# A nanobody against ribosomal protein bS6

The target, small ribosomal subunit protein bS6 from an Omnitrophica bacterium: MKKYEGMFIIKADLAKEGLEKTATQVQDIIKKQDGSLDNIKEWGKQKLAYPIKKHKEGVYYLIDFHIDTTAIAKIRRSFSLNESILRVLITEQA

The starting nanobody: QVKLQQSGGGLVQPGGSLRLSCAASESISGDDILGWYRQAPGNQRELVATIFSGDSTKYADSVKGRFTISRDNAKNTVYLQMNNLEPGDTAVYYCNLYRLSSSDYLSRYWGQGTQVTVSS

In silico complex, binder last:
């Protein structure tokens, strides 16, 4: 198990309930691969430097978690299938 | 690749001030997201301050009112002004840059770390 940080950019045109559902889905994907969640920071809606899937804004979440390194490819694939997630960057923490 | 070079740490007494600097090897876009993290011995690295596109900022509760993040894009530098320092602020501080490219790739870069020690 290693520590990771995930930056998630979520569609900004979702209602509050849609944002909460998406954040829950991210957490569930991590937990399904036996990961544990350490912290969630909501950075809020921000302009994007370039449109992503025609969206000019995104809602940023920063999530700290522990997971087996072998699960990273699996969770990345699961995140890419979620239409509400515009972009994900996962980096290993020291 | 962006390289981040940090400076400005050191030893300071409680109540003192320090300014941390983090210079990027490439131009900093107004759309880059820059931040400061810190890690005390035996603890996990924690987010301290973030500056977003449009210069909005967010801070950890433990540093609100005492720390100010800023950037000077002409100098490719992000700063952390730390006032009223406390022993609990003792840590290695790391600057960080997130960049979203026109091709929708997110990139993340870290500075080398700088020690801040608050001790009487």
């Amino acid at each position: 198990m290693k520590k990771y940080e995930g930056m998630f950019i979520i569609k900004a045109d979702l209602a509050k309930e849609g944002l909460e559902k998406t954040a829950t889905q991210v957490q569930d994907i991590i937990k399904k691969q036996d990961g544990s969640l350490d912290n969630i920071k909501e950075w809020g809606k921000q302009k994007l430097a370039y449109p992503i899937k025609k969206h000019k804004e995104g809602v940023y979440y920063l999530i700290d978690f522990h997971i087996d390194t072998t699960a990273i490819a699996k969770i990345r694939r699961s995140f890419s299938l979620n239409e509400s997630i515009l972009r994900v960057l996962i980096t290993e923490q020291a | 690749q962006v390289k981040l070079q940090q400076s400005g740490g050191g030893l300071v007494q409680p109540g003192g001030s320090l300014r941390l600097s983090c210079a990027a090897s490439e131009s900093i876009s107004g759309d880059d997201i820059l931040g400061w993290y810190r890690q005390a011995p035996g603890n996990q690295r924690e987010l301290v301050a973030t500056i977003f596109s449009g210069d909005s900022t967010k801070y950890a509760d433990s540093v609100k009112g005492r720390f100010t993040i800023s950037r000077d894009n002409a100098k490719n530098t992000v700063y952390l002004q730390m006032n009223n320092l406390e022993p609990g602020d003792t840590a290695v501080y790391y600057c960080n840059l997130y960049r979203l490219s026109s091709s929708d790739y997110l990139s993340r870069y870290w500075g080398q770390g700088t020690q801040v020690t608050v001790s009487s």

All structures and binding effects described here are inferred by computation, not observed in experiments. Residues are numbered sequentially along each chain, without an antibody numbering scheme.

The site is a face of the target's β-sheet, where hydrophobic M7, W43 and L89 lie near charged E5 and R87, bordered by a loop carrying L48, A49 and Y50. The nanobody covers it with all three CDRs and part of its framework. Every swap is made in the nanobody, on the best design so far.

## The sheet and its bordering loop

D31W, in CDR1, ranks about level with the start and is not kept. Aspartate rests against the target's A49, while tryptophan also reaches K47 and L48. The extra contact brings no predicted gain.

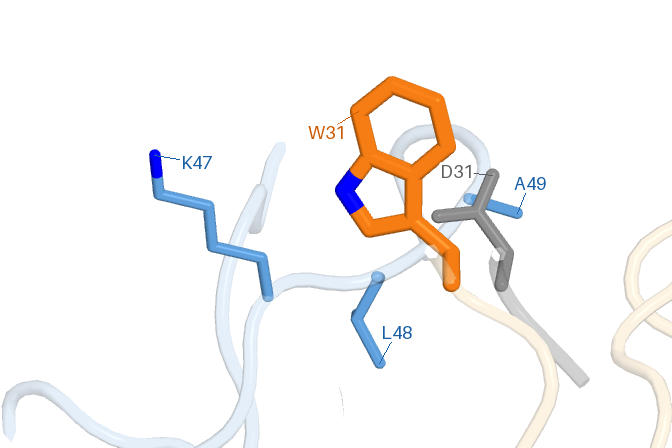
D31W beside K47, L48 and A49, with the old side chain gray, the new one orange and target residues blue. Only one of the repeated predictions is pictured each time, with dashes for its possible hydrogen bonds; a bond that most other predictions lack is treated as absent in the text.

D31L with L100K ranks worse. The variant cannot be placed reliably on the target, so its contacts are unknown. L100, in CDR3, lies against the target's L48 and I52, where a charge may be unwelcome, though either swap could be responsible.

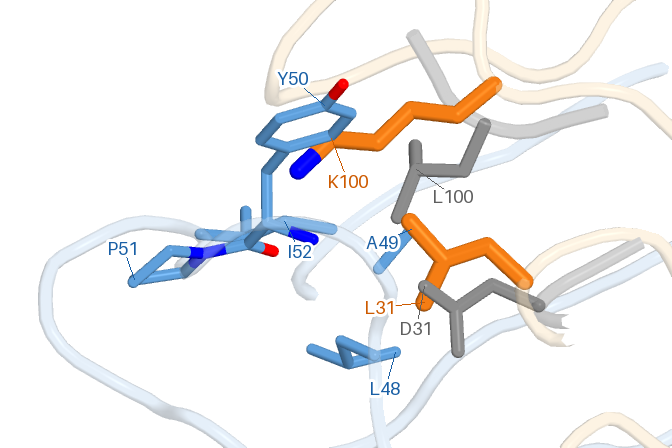
L100K and D31L, laid onto the earlier pose, near target L48, A49, Y50 and I52.

Y98S, in CDR3, comes out behind in the prediction, with no dependable binding mode. Tyrosine hydrogen-bonds to the target's E5 and lies against M7, W43 and L89. Serine keeps a hydroxyl but probably can neither reach the glutamate nor fill the space left by the ring.

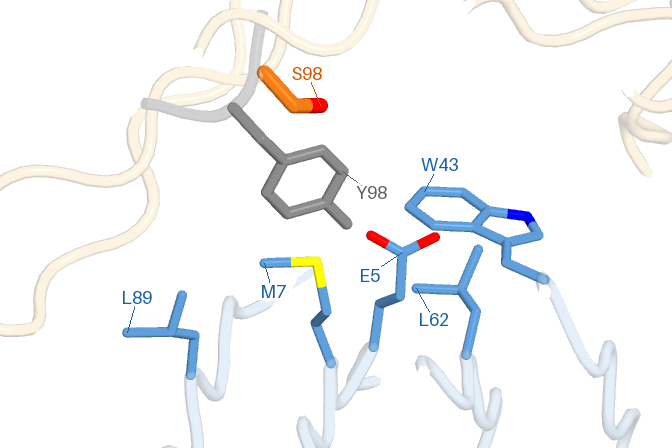
Y98S among target E5, M7, W43, L62 and L89.

D104E, also in CDR3, leaves the ranking essentially unchanged and is set aside. Both acids form a salt bridge and a backbone hydrogen bond with the target's R87, whose flexible side chain seems to accommodate either length.

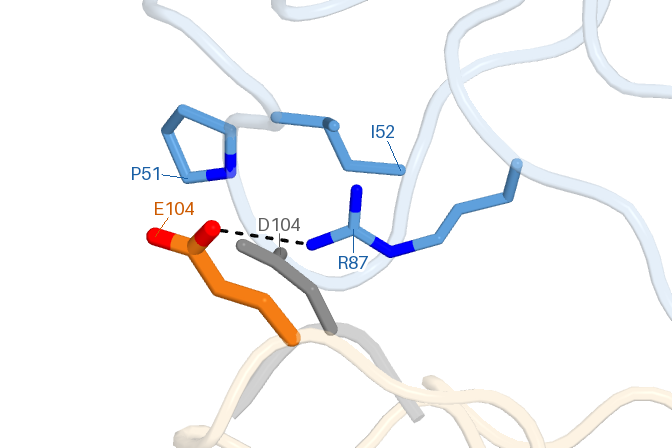
D104E near target P51, I52 and R87.

F52H with L100I ranks worse, and its placement is uncertain. In CDR2, F52 sits against the target's W43 and Q46. Histidine is more polar, and isoleucine branches closer to the backbone than leucine, so either could disturb a hydrophobic fit.

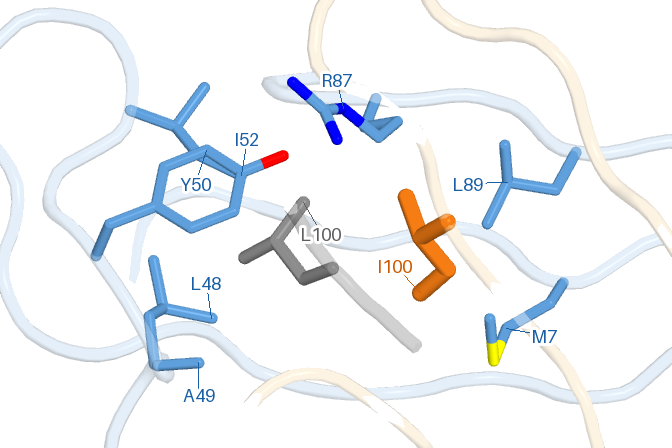
L100I near target M7, L48, I52 and L89.

## Along the target's K47 to Y50

G30P with S53G ranks far better and becomes the best design so far. In CDR1, G30 has no stable contact, while proline grazes the target's A49. In CDR2, S53 brushes Q46 and K47, while glycine brushes A49. The nanobody repositions: its D31 now hydrogen-bonds to the target's Y50, and its Y37 loses a hydrogen bond to E5. Proline may stiffen one loop while glycine lets the other settle closer, but their contributions cannot be separated.

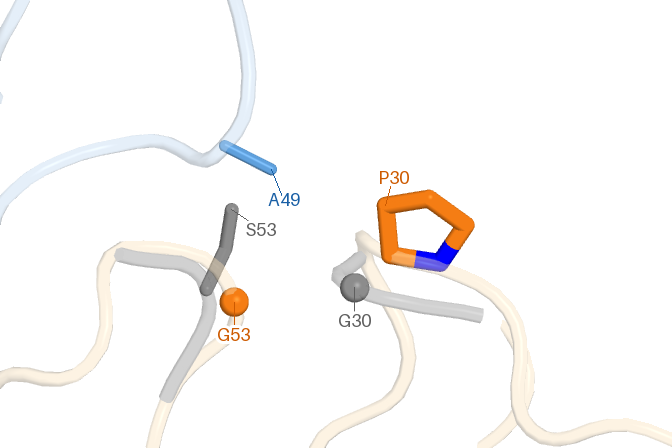
S53G and G30P near target A49, with the old binder laid onto the new pose.

G53A with G54S ranks far worse. Where the glycines only skim the target, alanine presses on A49 and serine hydrogen-bonds to the K47 backbone. However, the nanobody moves, and its I33 and Y98 lose contact with the target's W43. The local gains may come at the expense of the central patch.

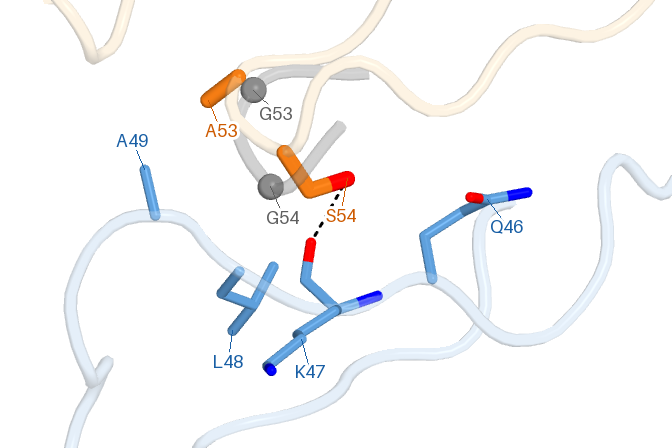
G54S and G53A beside target Q46, K47, L48 and A49.

G53T alone comes out far behind in the prediction. Threonine also presses on the target's A49 and shifts the nanobody. The binder's Y37 regains its bond to E5, but D31 loses its bond to Y50, and I33 leaves W43. This single swap suggests that the new arrangement has little room for a side chain at 53.

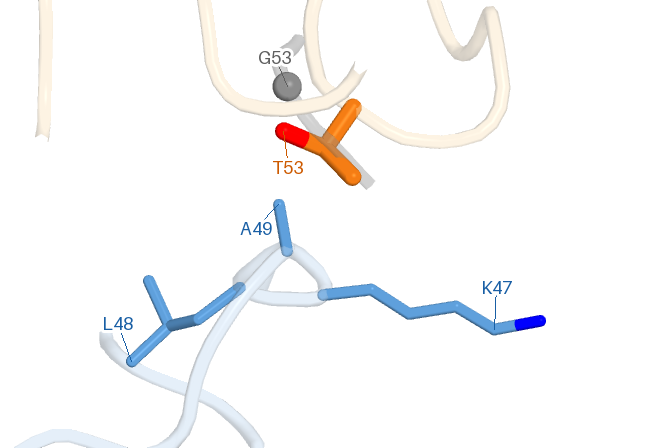
G53T beside target K47, L48 and A49.

D31L with F52I ranks far worse, yielding no trustworthy complex. Leucine cannot reproduce D31's hydrogen bond to the target's Y50, and isoleucine lacks the flat ring that F52 sets against W43, Q46 and Y60. Either loss could matter.

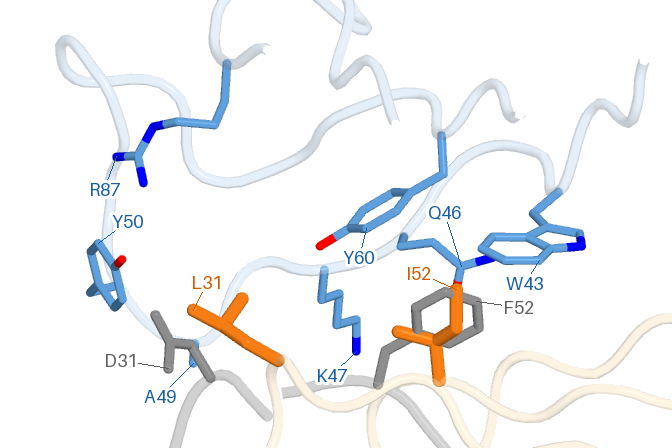
F52I and D31L near target W43, Q46, Y50 and Y60.

G54W with L106S also ranks far worse and has no reliable placement. Tryptophan adds bulk where glycine skims the target's K47 to A49. Meanwhile, serine removes the CDR3 leucine that covers the target's M7, L89, I90 and T91. Crowding and lost hydrophobic burial are both plausible causes.

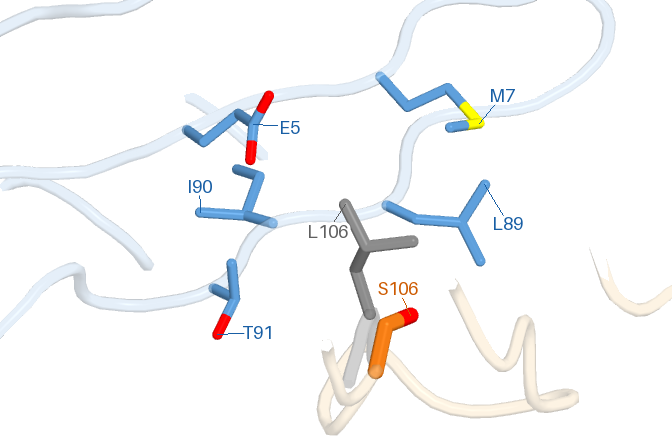
L106S, laid onto the earlier pose, near target M7, L89, I90 and T91.

## The W43 patch and the polar rim

K58L, in CDR2, comes out ahead in the prediction and is carried forward. Both residues lie against the target's W43, but leucine offers the ring a nonpolar surface without a charge, which may explain the gain. Elsewhere, the binder's S56 gains a hydrogen bond to the target's K47 backbone, although I33 loses contact with W43.

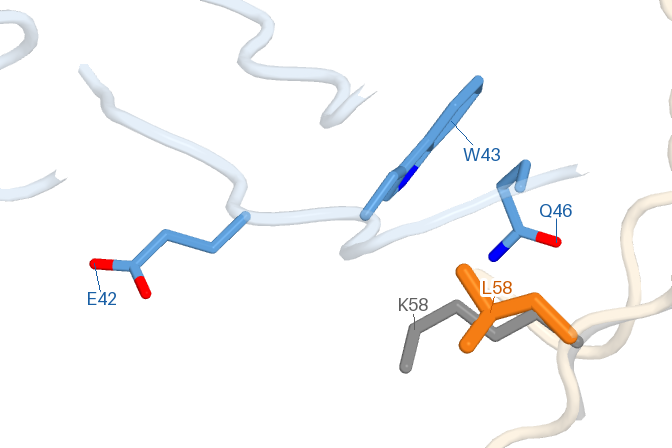
K58L beside target E42, W43 and Q46.

G53R with T57S ranks far worse. Arginine brings a positive charge up against the target's K47, and serine loses threonine's faint contact with Q46. The nanobody shifts, separating its D31 from the target's Y50 and from R87, by now a salt-bridge partner. Bulk at 53 again looks costly, perhaps compounded by repulsion.

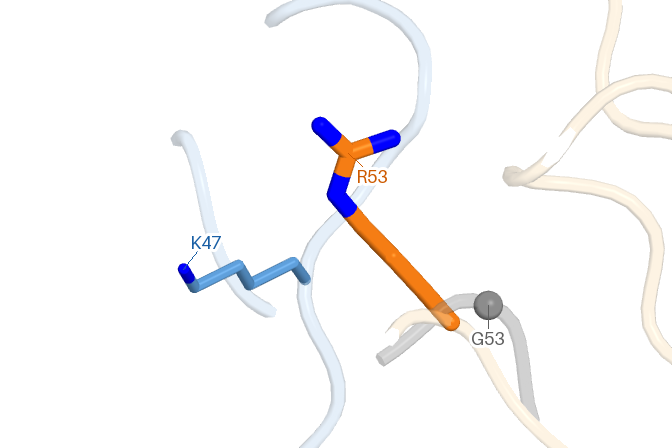
G53R near target K47, with the old binder laid onto the new pose.

D31E with Y105H ranks better, and both swaps are kept. Glutamate retains the salt bridge to the target's R87 and the contact with Y50, but drops the hydrogen bond to Y50. In CDR3, histidine grazes the target's L89 and I90 as tyrosine does, and also R76. These contacts do not clearly explain the gain or identify its source.

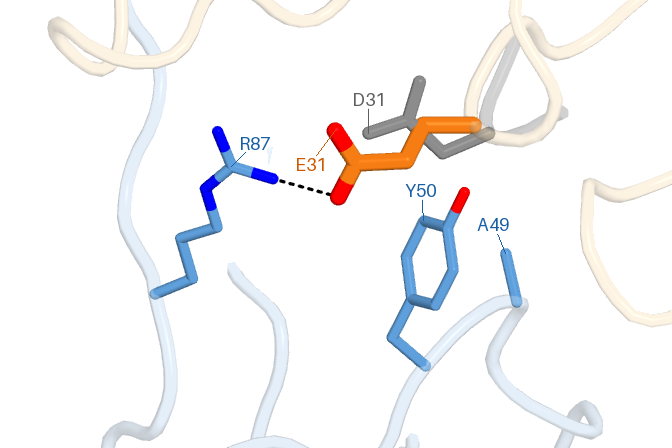
D31E beside target A49, Y50 and R87.

S56P with S102L falls far behind in the prediction, leaving the binding mode unresolved. S56 hydrogen-bonds to the target's Q46 and the K47 backbone, whereas proline has no hydrogen-bond donor and constrains the loop. S102 only brushes the target's R87, but leucine there may contribute too.

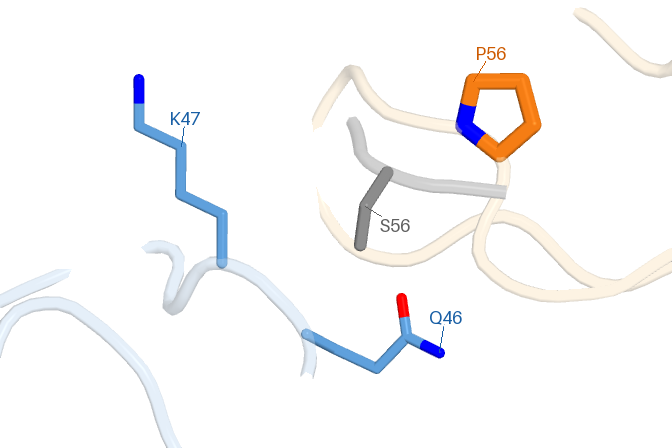
S56P, laid onto the earlier pose, near target Q46 and K47.

G54V with D104S ranks worse. Valine loses glycine's backbone hydrogen bond to the target's K47. At 104, serine gives up the salt bridge to R87 and backbone bonds to R76 and I90, instead hydrogen-bonding to P51 and R87. The nanobody moves, and its E31 also leaves the target's R87 and Y50. Either swap could drive this rearrangement.

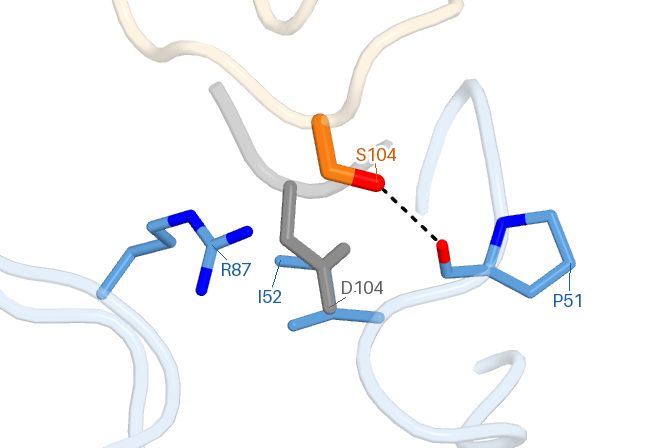
D104S near target P51, I52 and R87, with the old binder laid onto the new pose.

R108K, in CDR3, ranks better and joins the best design so far. Both residues form a salt bridge with the target's E5, and the framework's L47 now contacts the target's W43. The slimmer lysine may permit a closer fit, though the contacts leave the reason unclear.

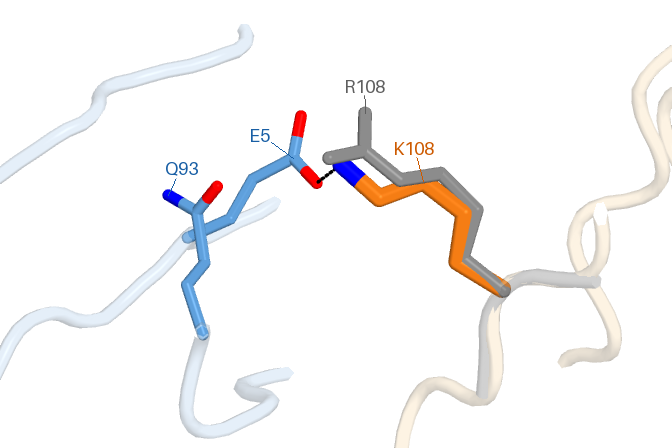
R108K near target E5 and Q93.

P30M with S56D ranks far worse and is dropped. Neither new residue holds a stable contact, so proline's fit against the target's Y50 and serine's bonds to Q46 and K47 disappear. The binder's G54 also loses its bond to K47. Aspartate normally cannot donate a hydrogen bond as serine does, and methionine may loosen CDR1.

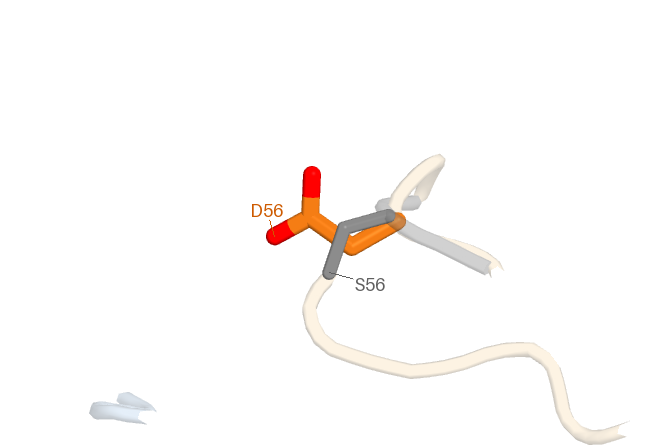
S56D, with the old binder laid onto the new pose and no target residue close enough to be drawn.

## The interface as a whole

The best design overall carries G30P, D31E, S53G, K58L, Y105H and R108K. It ranks far better than the start, and its interface is predicted with confidence.

Its sequence: QVKLQQSGGGLVQPGGSLRLSCAASESISPEDILGWYRQAPGNQRELVATIFGGDSTLYADSVKGRFTISRDNAKNTVYLQMNNLEPGDTAVYYCNLYRLSSSDHLSKYWGQGTQVTVSS

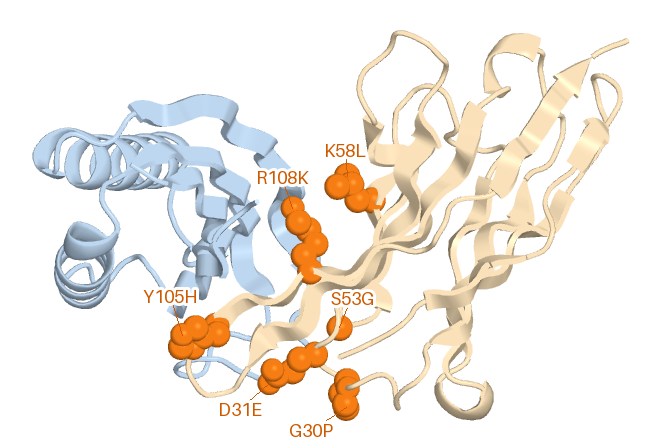
The final complex, with the target pale blue, the binder pale orange and side chains that differ from the start as orange spheres.

The predictions favor hydrophobic cover over the target's sheet. The binder's I33, L47, F52 and L58 gather around W43, while L100 and L106 cover M7 and L89. The binder's Y98 links these patches and hydrogen-bonds to E5, a role that seems to need both ring and hydroxyl.

At the rim, they favor complementary charges: acids at binder positions 31 and 104 for the target's R87, and lysine at 108 for E5. Along the target's Q46 to Y50, they favor P30 against Y50, glycines at 53 and 54, and a small hydrogen-bond donor at 56.

The clearest things to avoid are bulk at binder position 53 and loss of the ring at 98. Replacing P30, F52, G54, S56, L100 or L106, or removing the charge at 104, also looks unfavorable, though that evidence comes only from paired swaps.